The starting design is an antibody Fv that sits against a helical, glutamate-rich patch of the cell division protein SepF homolog from Cyanophora paradoxa.

Target sequence: MTFDYTNSFYNYDQYNNKKFDIVVLKPLKEEEIEYYLMQSLDALRINKAVVFNFEHIDYPLAQRILDSLAGATYALGGDKTCIREKLYFFVPKTVKLQAPNNETPSFF

Starting design: VH: QVQLVESGGGVVRPGRSLRLSCAASGFSFSFSAMNWVRQAPGKGLEWVAYINILGSSKYYRDSVKGRFTISRDDSKNTLYLQMNSLRTEDTAVYYCARTHVSPDEETGELIRRLVWGLGTTVTVSS VL: DIVMTQSPLSLSVTPGEPASISCRSSQSSLNEDLNKYFDWYLQKPGHSPQLLIYLVSNRLSGVPDRFSGSGSGTEYTLKISRVEAEDVGVYYCMQDTDKSYTFGQGTKLEIK

Structure prediction before any mutation:
């Protein structure tokens, strides 16, 4: 079997690395969080951006996953911003976030 | 191989307490949400309680709220159900159940399934 | 609590004939995104329940294509196009909600 959890979206047949791909992830139950965390990390490693919506994840778990994802994003040379409470955008190193006036909230 | 082995069942009088245990192996217990489900003799399945991955959220069916407490010890890979103030209607086989998530290899959709233990029998009678 | 009501509670079917089991929930989940988490399980005699259909209509790998699921909102149906002897057991619908799971009462399928 050649199926890979981390490459489920890769079947778009994105031929050229010049296209900018965004993966939008919204776990509906906390049991799915490990899978989506892995998908986020794999997306960032292949230069895809991630929008991660924690709406249905309780704060303790959401904070732990956010911290893990933020740390990994930084280690990969990427960046993140909070769009709003429980809604985060992570970008790989090939994308520059413009953040005039530090729009990212410090909460969560 | 994945195993869920329940223990602690027995015969007790109404009003007494029992503590059920479920020993887990063959999977990452600390990354799994866990459940208790029961089945009275000759009756259908009835979800009893849920505990999340962190142990920070616990949910119960209404008929057991205030009497039953679900808990987990990740260092021992063990799930517990403390059952107080037992009633005759609590008589059942109690199953430990893991909520397992994996992608469908053909569709990519997430499969969320309960993976069941062998069960332990609780009998509440005068 | 949401109550799941199955109909019928018992079926006796001639081999090769179709069967249909319906399940009604007493209300939709408050979080409508969770309504799609509706499953069918089969508990064969002497065994733990086994998943057949997940997300309303998706067959688990290895489940014969004679099984199909459908529905939305509060009404869901499991159909077996041609019942075989191995299909005997008790079928349960189950809905996953925000804070709980709910099973139907079960439908016992027997062969005539």
């Amino acid at each position: 079997m050649t199926f890979d959890y981390t490459n489920s979206f890769y079947n778009y047949d994105q031929y050229n690395n010049k296209k900018f791909d965004i993966v939008v992830l919204k776990p509906l139950k906390e049991e799915e969080i490990e899978y989506y965390l892995m998908q986020s990390l794999d997306a960032l490693r292949i230069n895809k951006a991630v929008v991660f919506n924690f709406e249905h994840i309780d704060y303790p778990l959401a904070q732990r996953i956010l911290d893990s994802l933020a740390g990994a994003t930084y280690a990969l040379g990427g960046d993140k911003t909070c769009i709003r409470e429980k809604l985060y955008f992570f970008v790989p190193k090939t994308v520059k976030l413009q953040a005039p006036n530090n729009e990212t909230p410090s909460f969560f | 191989q994945v195993q869920l082995v329940e223990s602690g069942g027995g015969v007790v009088r109404p009003g007494r307490s029992l503590r059920l245990s479920c020993a887990a192996s063959g999977f990452s217990f600390s990354f799994s949400a866990m459940n208790w489900v029961r089945q009275a003799p000759g009756k259908g399945l009835e979800w009893v309680a849920y505990i999340n991955i962190l142990g920070s959220s616990k949910y119960y069916r209404d008929s057991v709220k205030g009497r039953f407490t679900i808990s987990r010890d990740d260092s021992k890979n063990t799930l517990y159900l403390q059952m107080n103030s037992l009633r005759t209607e609590d008589t059942a086989v109690y199953y430990c159940a893991r909520t397992h998530v994996s992608p469908d290899e053909e569709t990519g959709e997430l499969i969320r399934r309960l993976v069941w233990g062998l069960g332990t029998t609780v009998t509440v009678s005068s | 609590d949401i109550v799941m009501t199955q109909s019928p509670l018992s079926l006796s079917v001639t081999p090769g004939e179709p069967a249909s089991i319906s399940c009604r929930s007493s209300q939709s989940s408050l979080n409508e995104d969770l309504n799609k988490y509706f499953d069918w399980y089969l508990q064969k005699p002497g065994h733990s329940p086994q998943l057949l259909i997940y997300l309303v209509s998706n067959r688990l790998s290895g489940v014969p294509d004679r099984f199909s699921g459908s529905g939305s909102g509060t009404e869901y149906t499991l159909k077996i196009s041609r019942v075989e002897a191995e299909d005997v057991g008790v079928y349960y619908c189950m809905q996953d909600t925000d804070k709980s799971y709910t099973f139907g009462q079960g439908t016992k399928l027997e062969i005539k």

Binder residues carry HC or LC for heavy or light chain, and unprefixed residues belong to the target. Numbering runs sequentially along each chain. Every effect here comes from comparing how a structure prediction model rates the interfaces, so structures and outcomes alike are computed, not measured.

The heavy chain loops gather around target Glu30, Glu31 and Glu32. HC Phe31 rests on Glu34, HC Leu54 lies against Pro60, Leu61 and Arg64 on a second helix, and CDR-H3 reaches Tyr35 and Tyr36. The light chain mainly holds the loop residues Leu28 and Lys29. This design is the first baseline, and any mutant that beats the baseline replaces it.

HC V101F, in CDR-H3, is predicted to be damaging. The valine fits against Glu31 and Glu32, whereas the phenylalanine mutant cannot be placed on the target with confidence. The ring may be too bulky for that spot.

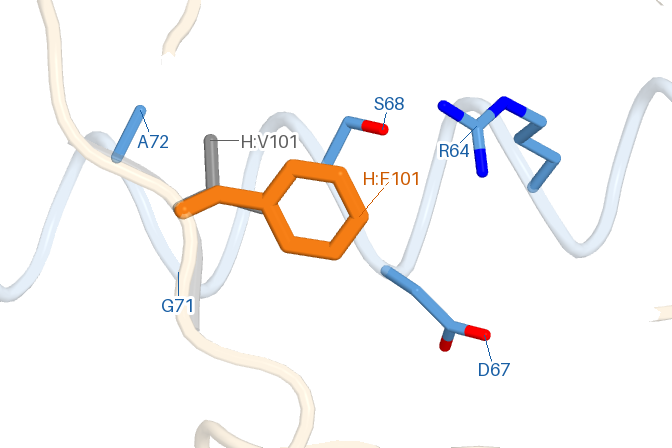
HC V101F near target Arg64, Asp67 and Ser68, with the old binder overlaid on the new pose, the old side chain gray, the new one orange and target residues blue. Dashes in these pictures mark polar contacts in a single prediction; some don't hold up in repeat predictions, and the text doesn't count them.

With HC F31H, LC K36H and LC D98W together, predicted affinity falls. In the baseline, HC Phe31 contacts Glu34, LC Lys36 grazes Leu28, and LC Asp98 has a backbone hydrogen bond with Lys29. No reliable binding arrangement emerges for the mutant, and the blame cannot be assigned to one mutation.

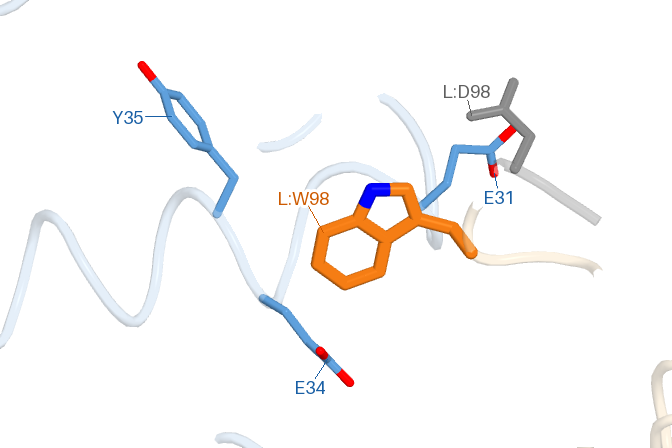
LC D98W near target Glu31, Glu34 and Tyr35, with the old binder overlaid on the new pose.

HC L110E, in CDR-H3, is predicted to be tolerated. The leucine lies across Glu32, Tyr35 and Tyr36. In a shifted pose, glutamate keeps both tyrosine contacts and hydrogen-bonds to Tyr36, but brings its negative charge close to Glu32. Bond and repulsion may cancel, and the baseline keeps leucine.

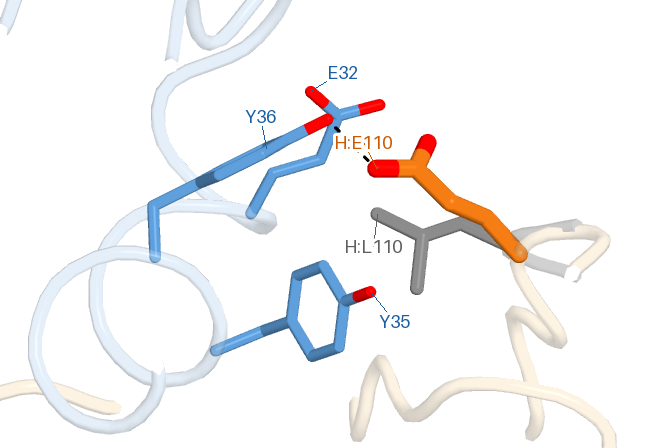
HC L110E with target Glu32, Tyr35 and Tyr36.

In CDR-H2, HC L54Y leaves predicted affinity about the same. Tyrosine retains the leucine's contacts with Leu61 and Arg64 and adds a hydrogen bond to Arg64, but gives up Pro60. Some packing also disappears elsewhere, including that of HC Phe31 on Glu34. It looks like an even trade and is not kept.

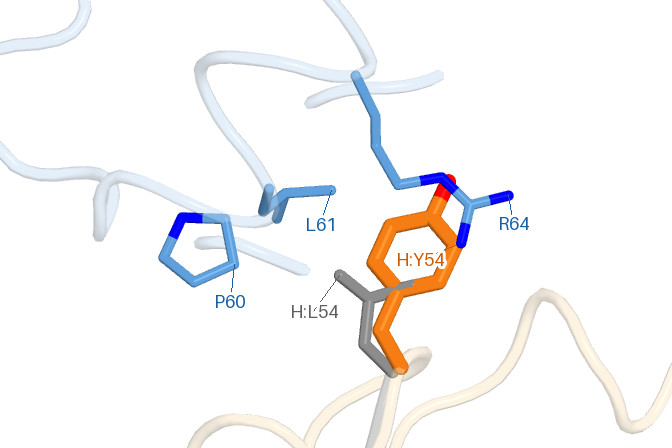
HC L54Y with target Pro60, Leu61 and Arg64.

The combination of HC N52R, HC I53R and HC L110V is predicted to be damaging. It replaces an asparagine that hydrogen-bonds to Glu30, an isoleucine that brushes the same glutamate, and the leucine on the tyrosine pair. Arginines might seem a natural match for an acidic patch, yet the mutant's pose is too uncertain to show what any of the new side chains does.

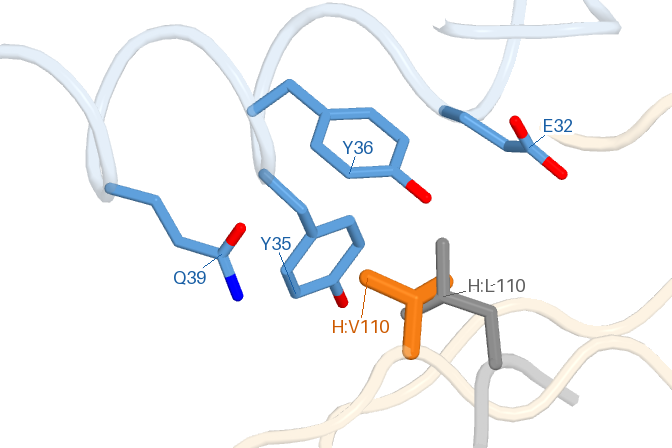
HC L110V with target Glu32, Tyr35, Tyr36 and Gln39.

With HC P103A in CDR-H3, predicted affinity rises sharply, and this mutant becomes the baseline. Proline and alanine both touch Tyr35, so the local contact does not explain the gain. The pose shifts, however: HC Phe31 picks up the hydrophobic Leu37 and Ile65, and HC Ser30 gains a backbone hydrogen bond with Arg64. Removing the proline's constraint may let the antibody settle better, even at the cost of the salt bridge from HC Arg112 to Glu31.

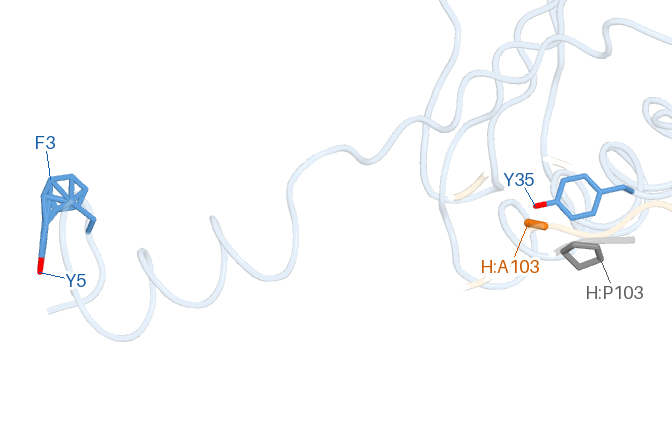
HC P103A with target Phe3, Tyr5 and Tyr35.

HC N52K, HC I53Y and LC D98N together are predicted to be severely damaging. All three original residues are engaged in the new baseline. HC Asn52 and the HC Ile53 backbone hydrogen-bond to Glu30, the isoleucine also meets Leu61, and LC Asp98 forms a salt bridge with Lys29. Disturbing them at once may be why the mutant has no dependable pose.

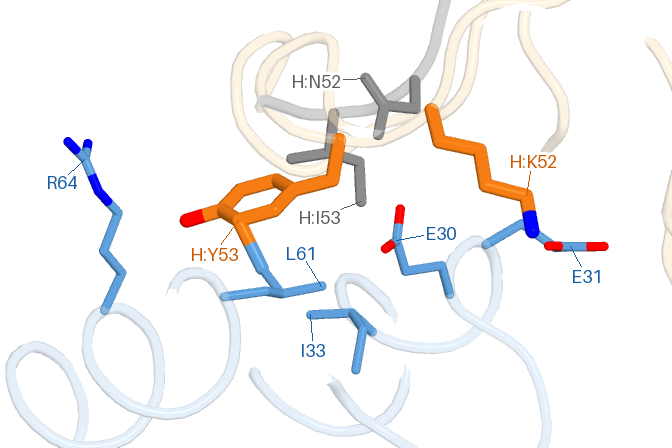
HC I53Y and HC N52K with target Glu30, Glu31, Ile33, Leu61 and Arg64.

For HC N52S alone, predicted affinity falls. The shorter serine hardly reaches Glu30, which the asparagine both packed against and hydrogen-bonded. HC Tyr50 takes up a bond to Glu30, but HC Phe31 loses Leu37 and Ile65. In this baseline, the asparagine seems to help hold the new seating.

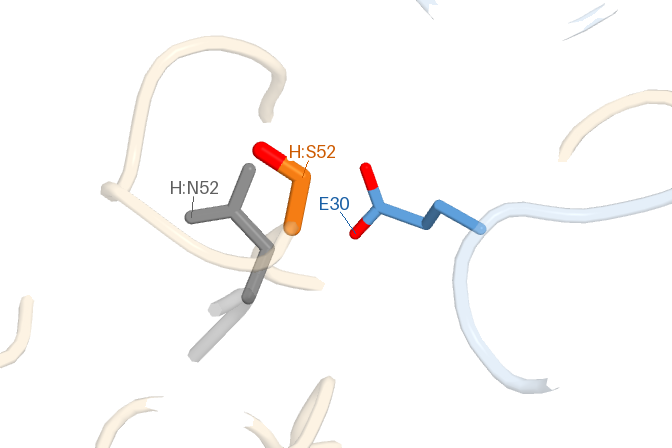
HC N52S with target Glu30.

HC F31Q, in CDR-H1, is predicted to be damaging. The phenylalanine spans both helices, touching Glu34, Leu37, Arg64 and Ile65, while glutamine only skims Arg64. The pose moves, and backbone hydrogen bonds with Arg64 and Glu30 are lost. A flexible polar side chain is probably a poor substitute for a ring on this partly hydrophobic surface.

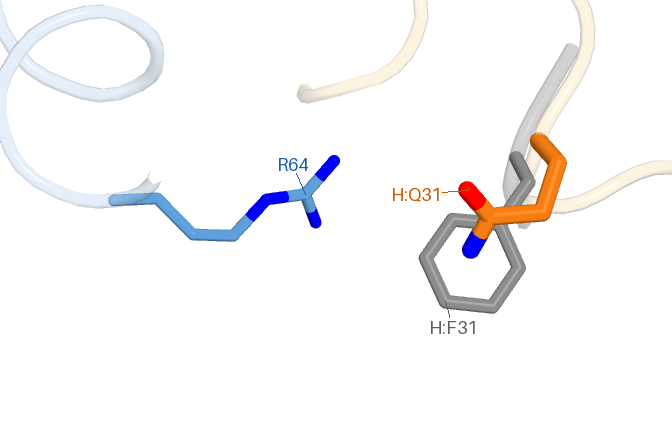
HC F31Q near target Arg64, with the old binder overlaid on the new pose.

The triple mutant HC S28P, HC S57K and HC D104S is predicted to be tolerated. Proline touches Glu34 as serine did. The other two positions had no stable contact; now HC Lys57 pairs with Asp58 and HC Ser104 grazes Asn7. Meanwhile LC Asp98 loses its salt bridge with Lys29, perhaps offsetting the new one. The baseline stands.

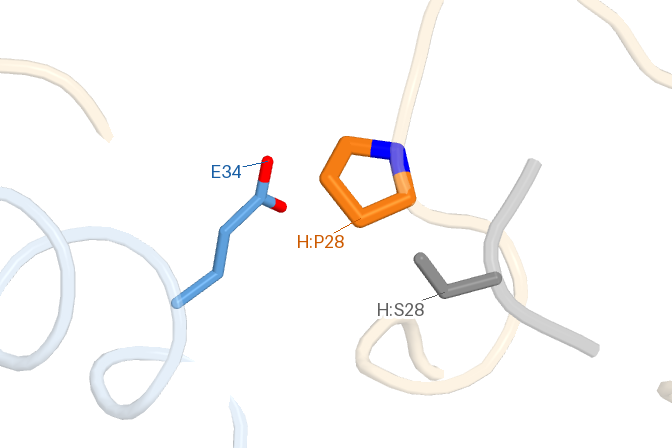
HC S28P with target Glu34.

Predicted affinity holds steady with LC D33E in CDR-L1. The aspartate has no lasting contact in this baseline, while the longer glutamate forms a salt bridge with Lys26, touches Leu28 and hydrogen-bonds to His56. The heavy chain, though, loses hydrogen bonds with Arg64 and Glu31. Gains on one side appear to be paid for on the other, and the mutation is dropped.

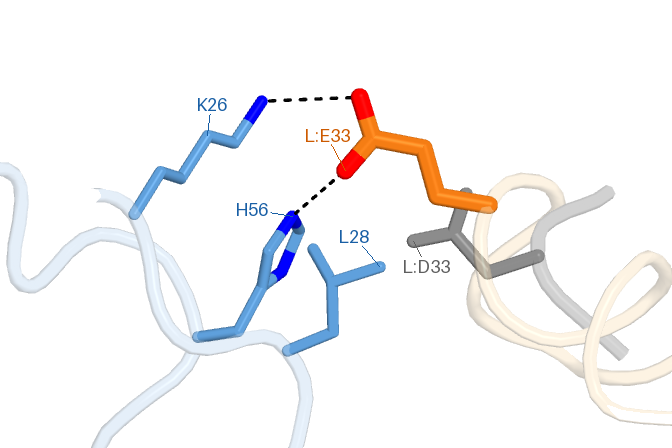
LC D33E near target Lys26, Leu28 and His56, with the old binder overlaid on the new pose.

HC A33I, in CDR-H1, is predicted to be strongly advantageous and joins HC P103A in the baseline. Alanine touches only Glu31, whereas isoleucine covers Glu30 too. HC Ile53 also gains target Ile33, and HC Val101 gains Tyr35, although hydrogen bonds to both glutamates are lost. Glutamate has a nonpolar stem beneath its charged tip, and filling the space beside those stems plausibly outweighs the lost bonds.

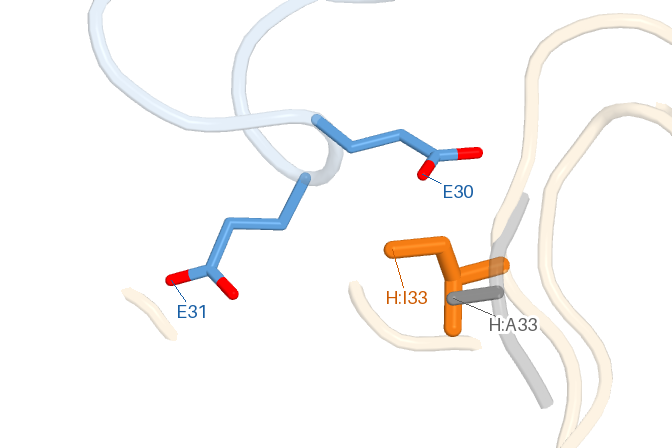
HC A33I with target Glu30 and Glu31.

Combining HC I33V, LC K99P and LC Y101R makes little difference to predicted affinity. Valine still contacts Glu30 and Glu31, suggesting that a smaller branched residue can do similar work. In CDR-L3, position 99 stays off the target, while LC Arg101 makes a salt bridge to Glu31 where the tyrosine had no firm contact. None of the three is carried forward.

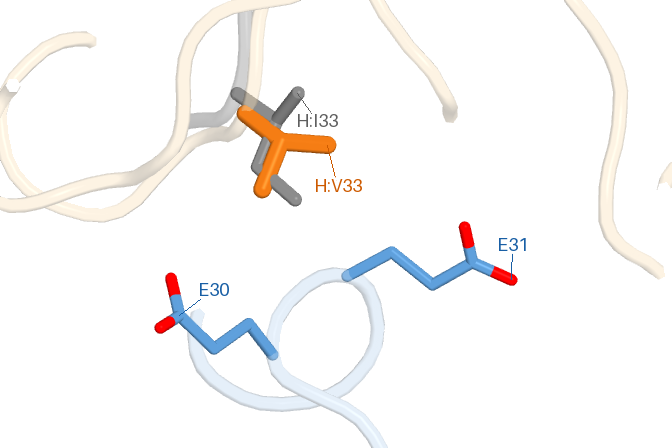
HC I33V with target Glu30 and Glu31.

With HC N52S, HC T99V and LC D96N, predicted affinity rises slightly, and all three enter the baseline. LC Asp96 held a negative charge near Glu31; the neutral asparagine instead hydrogen-bonds to Glu31 and Lys29. HC Val99 sits against Glu31, which threonine scarcely reached. HC Ser52 again loosens the contact with Glu30. Since that mutation was unfavorable alone, either its partners compensate or the asparagine matters less once HC Ile33 covers Glu30.

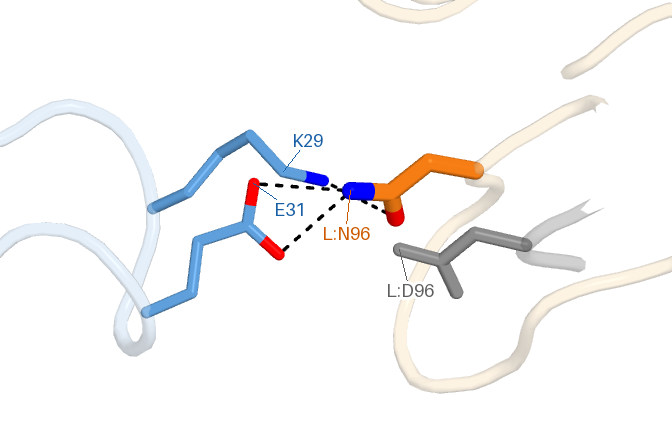
LC D96N with target Lys29 and Glu31.

HC R98H, at the base of CDR-H3, is predicted to be tolerated. The arginine's salt bridge with Glu34 disappears, and histidine finds no regular partner. A new bridge from LC Lys99 to Glu30 may make up the difference. The baseline retains arginine.

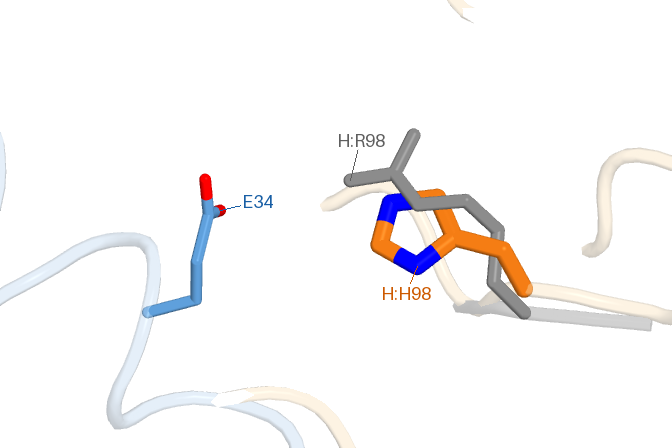
HC R98H with target Glu34.

HC A103M, LC Y37W and LC N96R together leave predicted affinity essentially unchanged. Methionine leans on Tyr35, which alanine now only brushes, and tryptophan adds Glu31 to the tyrosine's contact with Lys29. Arginine swaps the asparagine's hydrogen bonds for a salt bridge with Glu31, while LC Tyr101 loses its bond to that residue. The extra packing brings no net benefit, so the set is left behind.

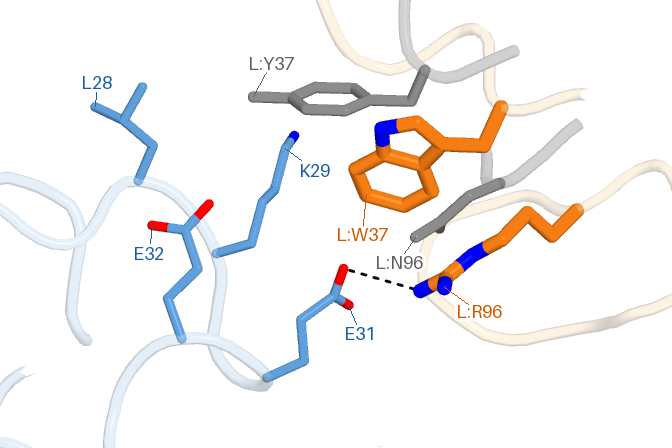
LC Y37W and LC N96R with target Leu28, Lys29, Glu31 and Glu32.

The mutant carrying HC S28H, HC L110N and LC Y37W shows a fall in predicted affinity. Histidine keeps the serine's contacts with Glu34 and adds Met38, and tryptophan stays on Lys29. Asparagine hydrogen-bonds to Glu32 and Tyr36 but gives up the leucine's packing there and on Tyr35. That loss is a reasonable suspect, since the tolerated glutamate at this position still lay against both tyrosines, but it is not tested alone.

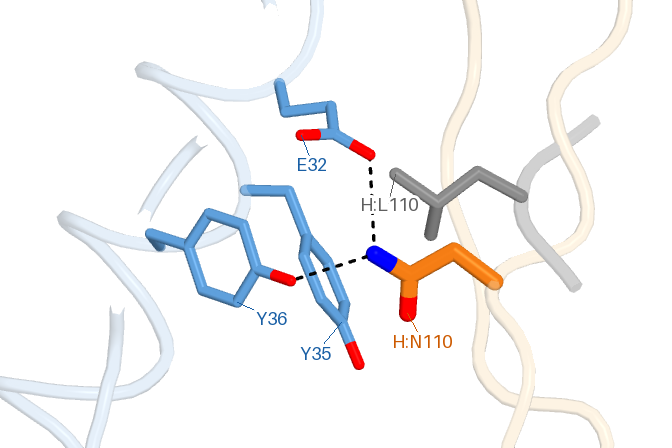
HC L110N with target Glu32, Tyr35 and Tyr36.

HC I33V with LC F38L and LC K99P is predicted to be mildly damaging. Valine again preserves the contacts with Glu30 and Glu31, and neither light chain position engages the target before or after. The cost may be indirect: LC Asn96 loses its hydrogen bonds, and HC Arg112 comes close to the similarly charged Lys29.

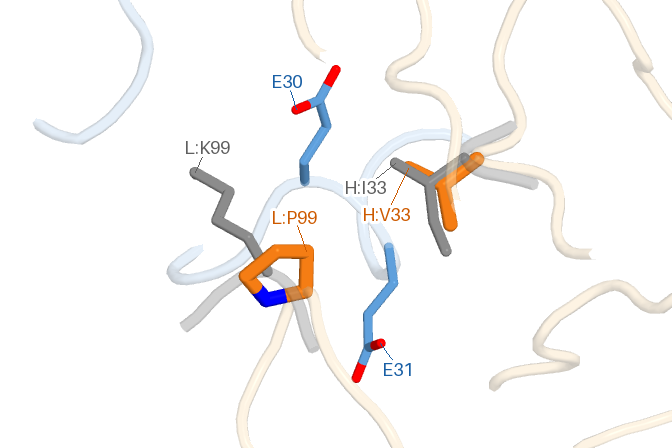
HC I33V and LC K99P with target Glu30 and Glu31.

The best design overall carries HC A33I, HC N52S, HC T99V, HC P103A and LC D96N. Its interface is modelled with confidence, and its predicted affinity is far above that of the start.

Final design: VH: QVQLVESGGGVVRPGRSLRLSCAASGFSFSFSIMNWVRQAPGKGLEWVAYISILGSSKYYRDSVKGRFTISRDDSKNTLYLQMNSLRTEDTAVYYCARVHVSADEETGELIRRLVWGLGTTVTVSS VL: DIVMTQSPLSLSVTPGEPASISCRSSQSSLNEDLNKYFDWYLQKPGHSPQLLIYLVSNRLSGVPDRFSGSGSGTEYTLKISRVEAEDVGVYYCMQNTDKSYTFGQGTKLEIK

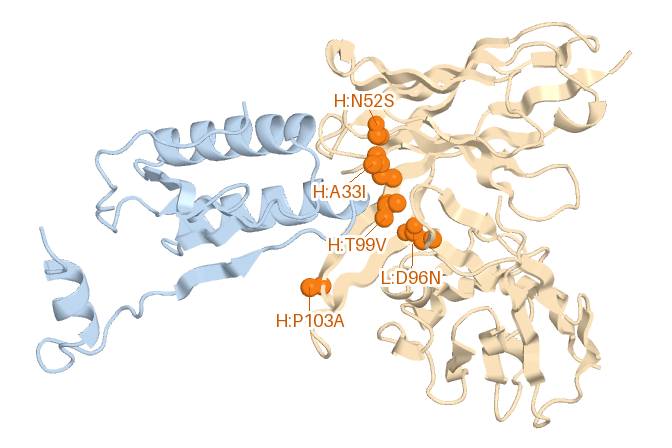
The whole final complex, with the target pale blue, the binder pale orange and side chains that differ from the start as orange spheres.

For this target, the predictions favor close nonpolar packing, even on an acidic surface. Glu30 and Glu31 are best met by a branched hydrophobic residue at HC position 33, supported by HC Ile53 and HC Val99. Phenylalanine at HC position 31 bridges Leu37, Arg64, Ile65 and Ser68, while HC Leu54 covers Pro60 and Leu61. HC position 110 appears to need a side chain that can lie against Tyr35 and Tyr36, and HC position 103 does better with alanine than proline.

Polar contacts complete the modelled site. LC Asn96 hydrogen-bonds to Lys29 and Glu31, HC Arg112 pairs with Glu31 and Glu32, and the framework residue HC Asp74 pairs with Arg64. Mutants that add salt bridges at the mutated position only break even. The predictions argue against phenylalanine at HC position 101 and glutamine at HC position 31 and, less certainly, against enlarging HC positions 52 and 53 together or leaving an acid at LC position 96 beside Glu31.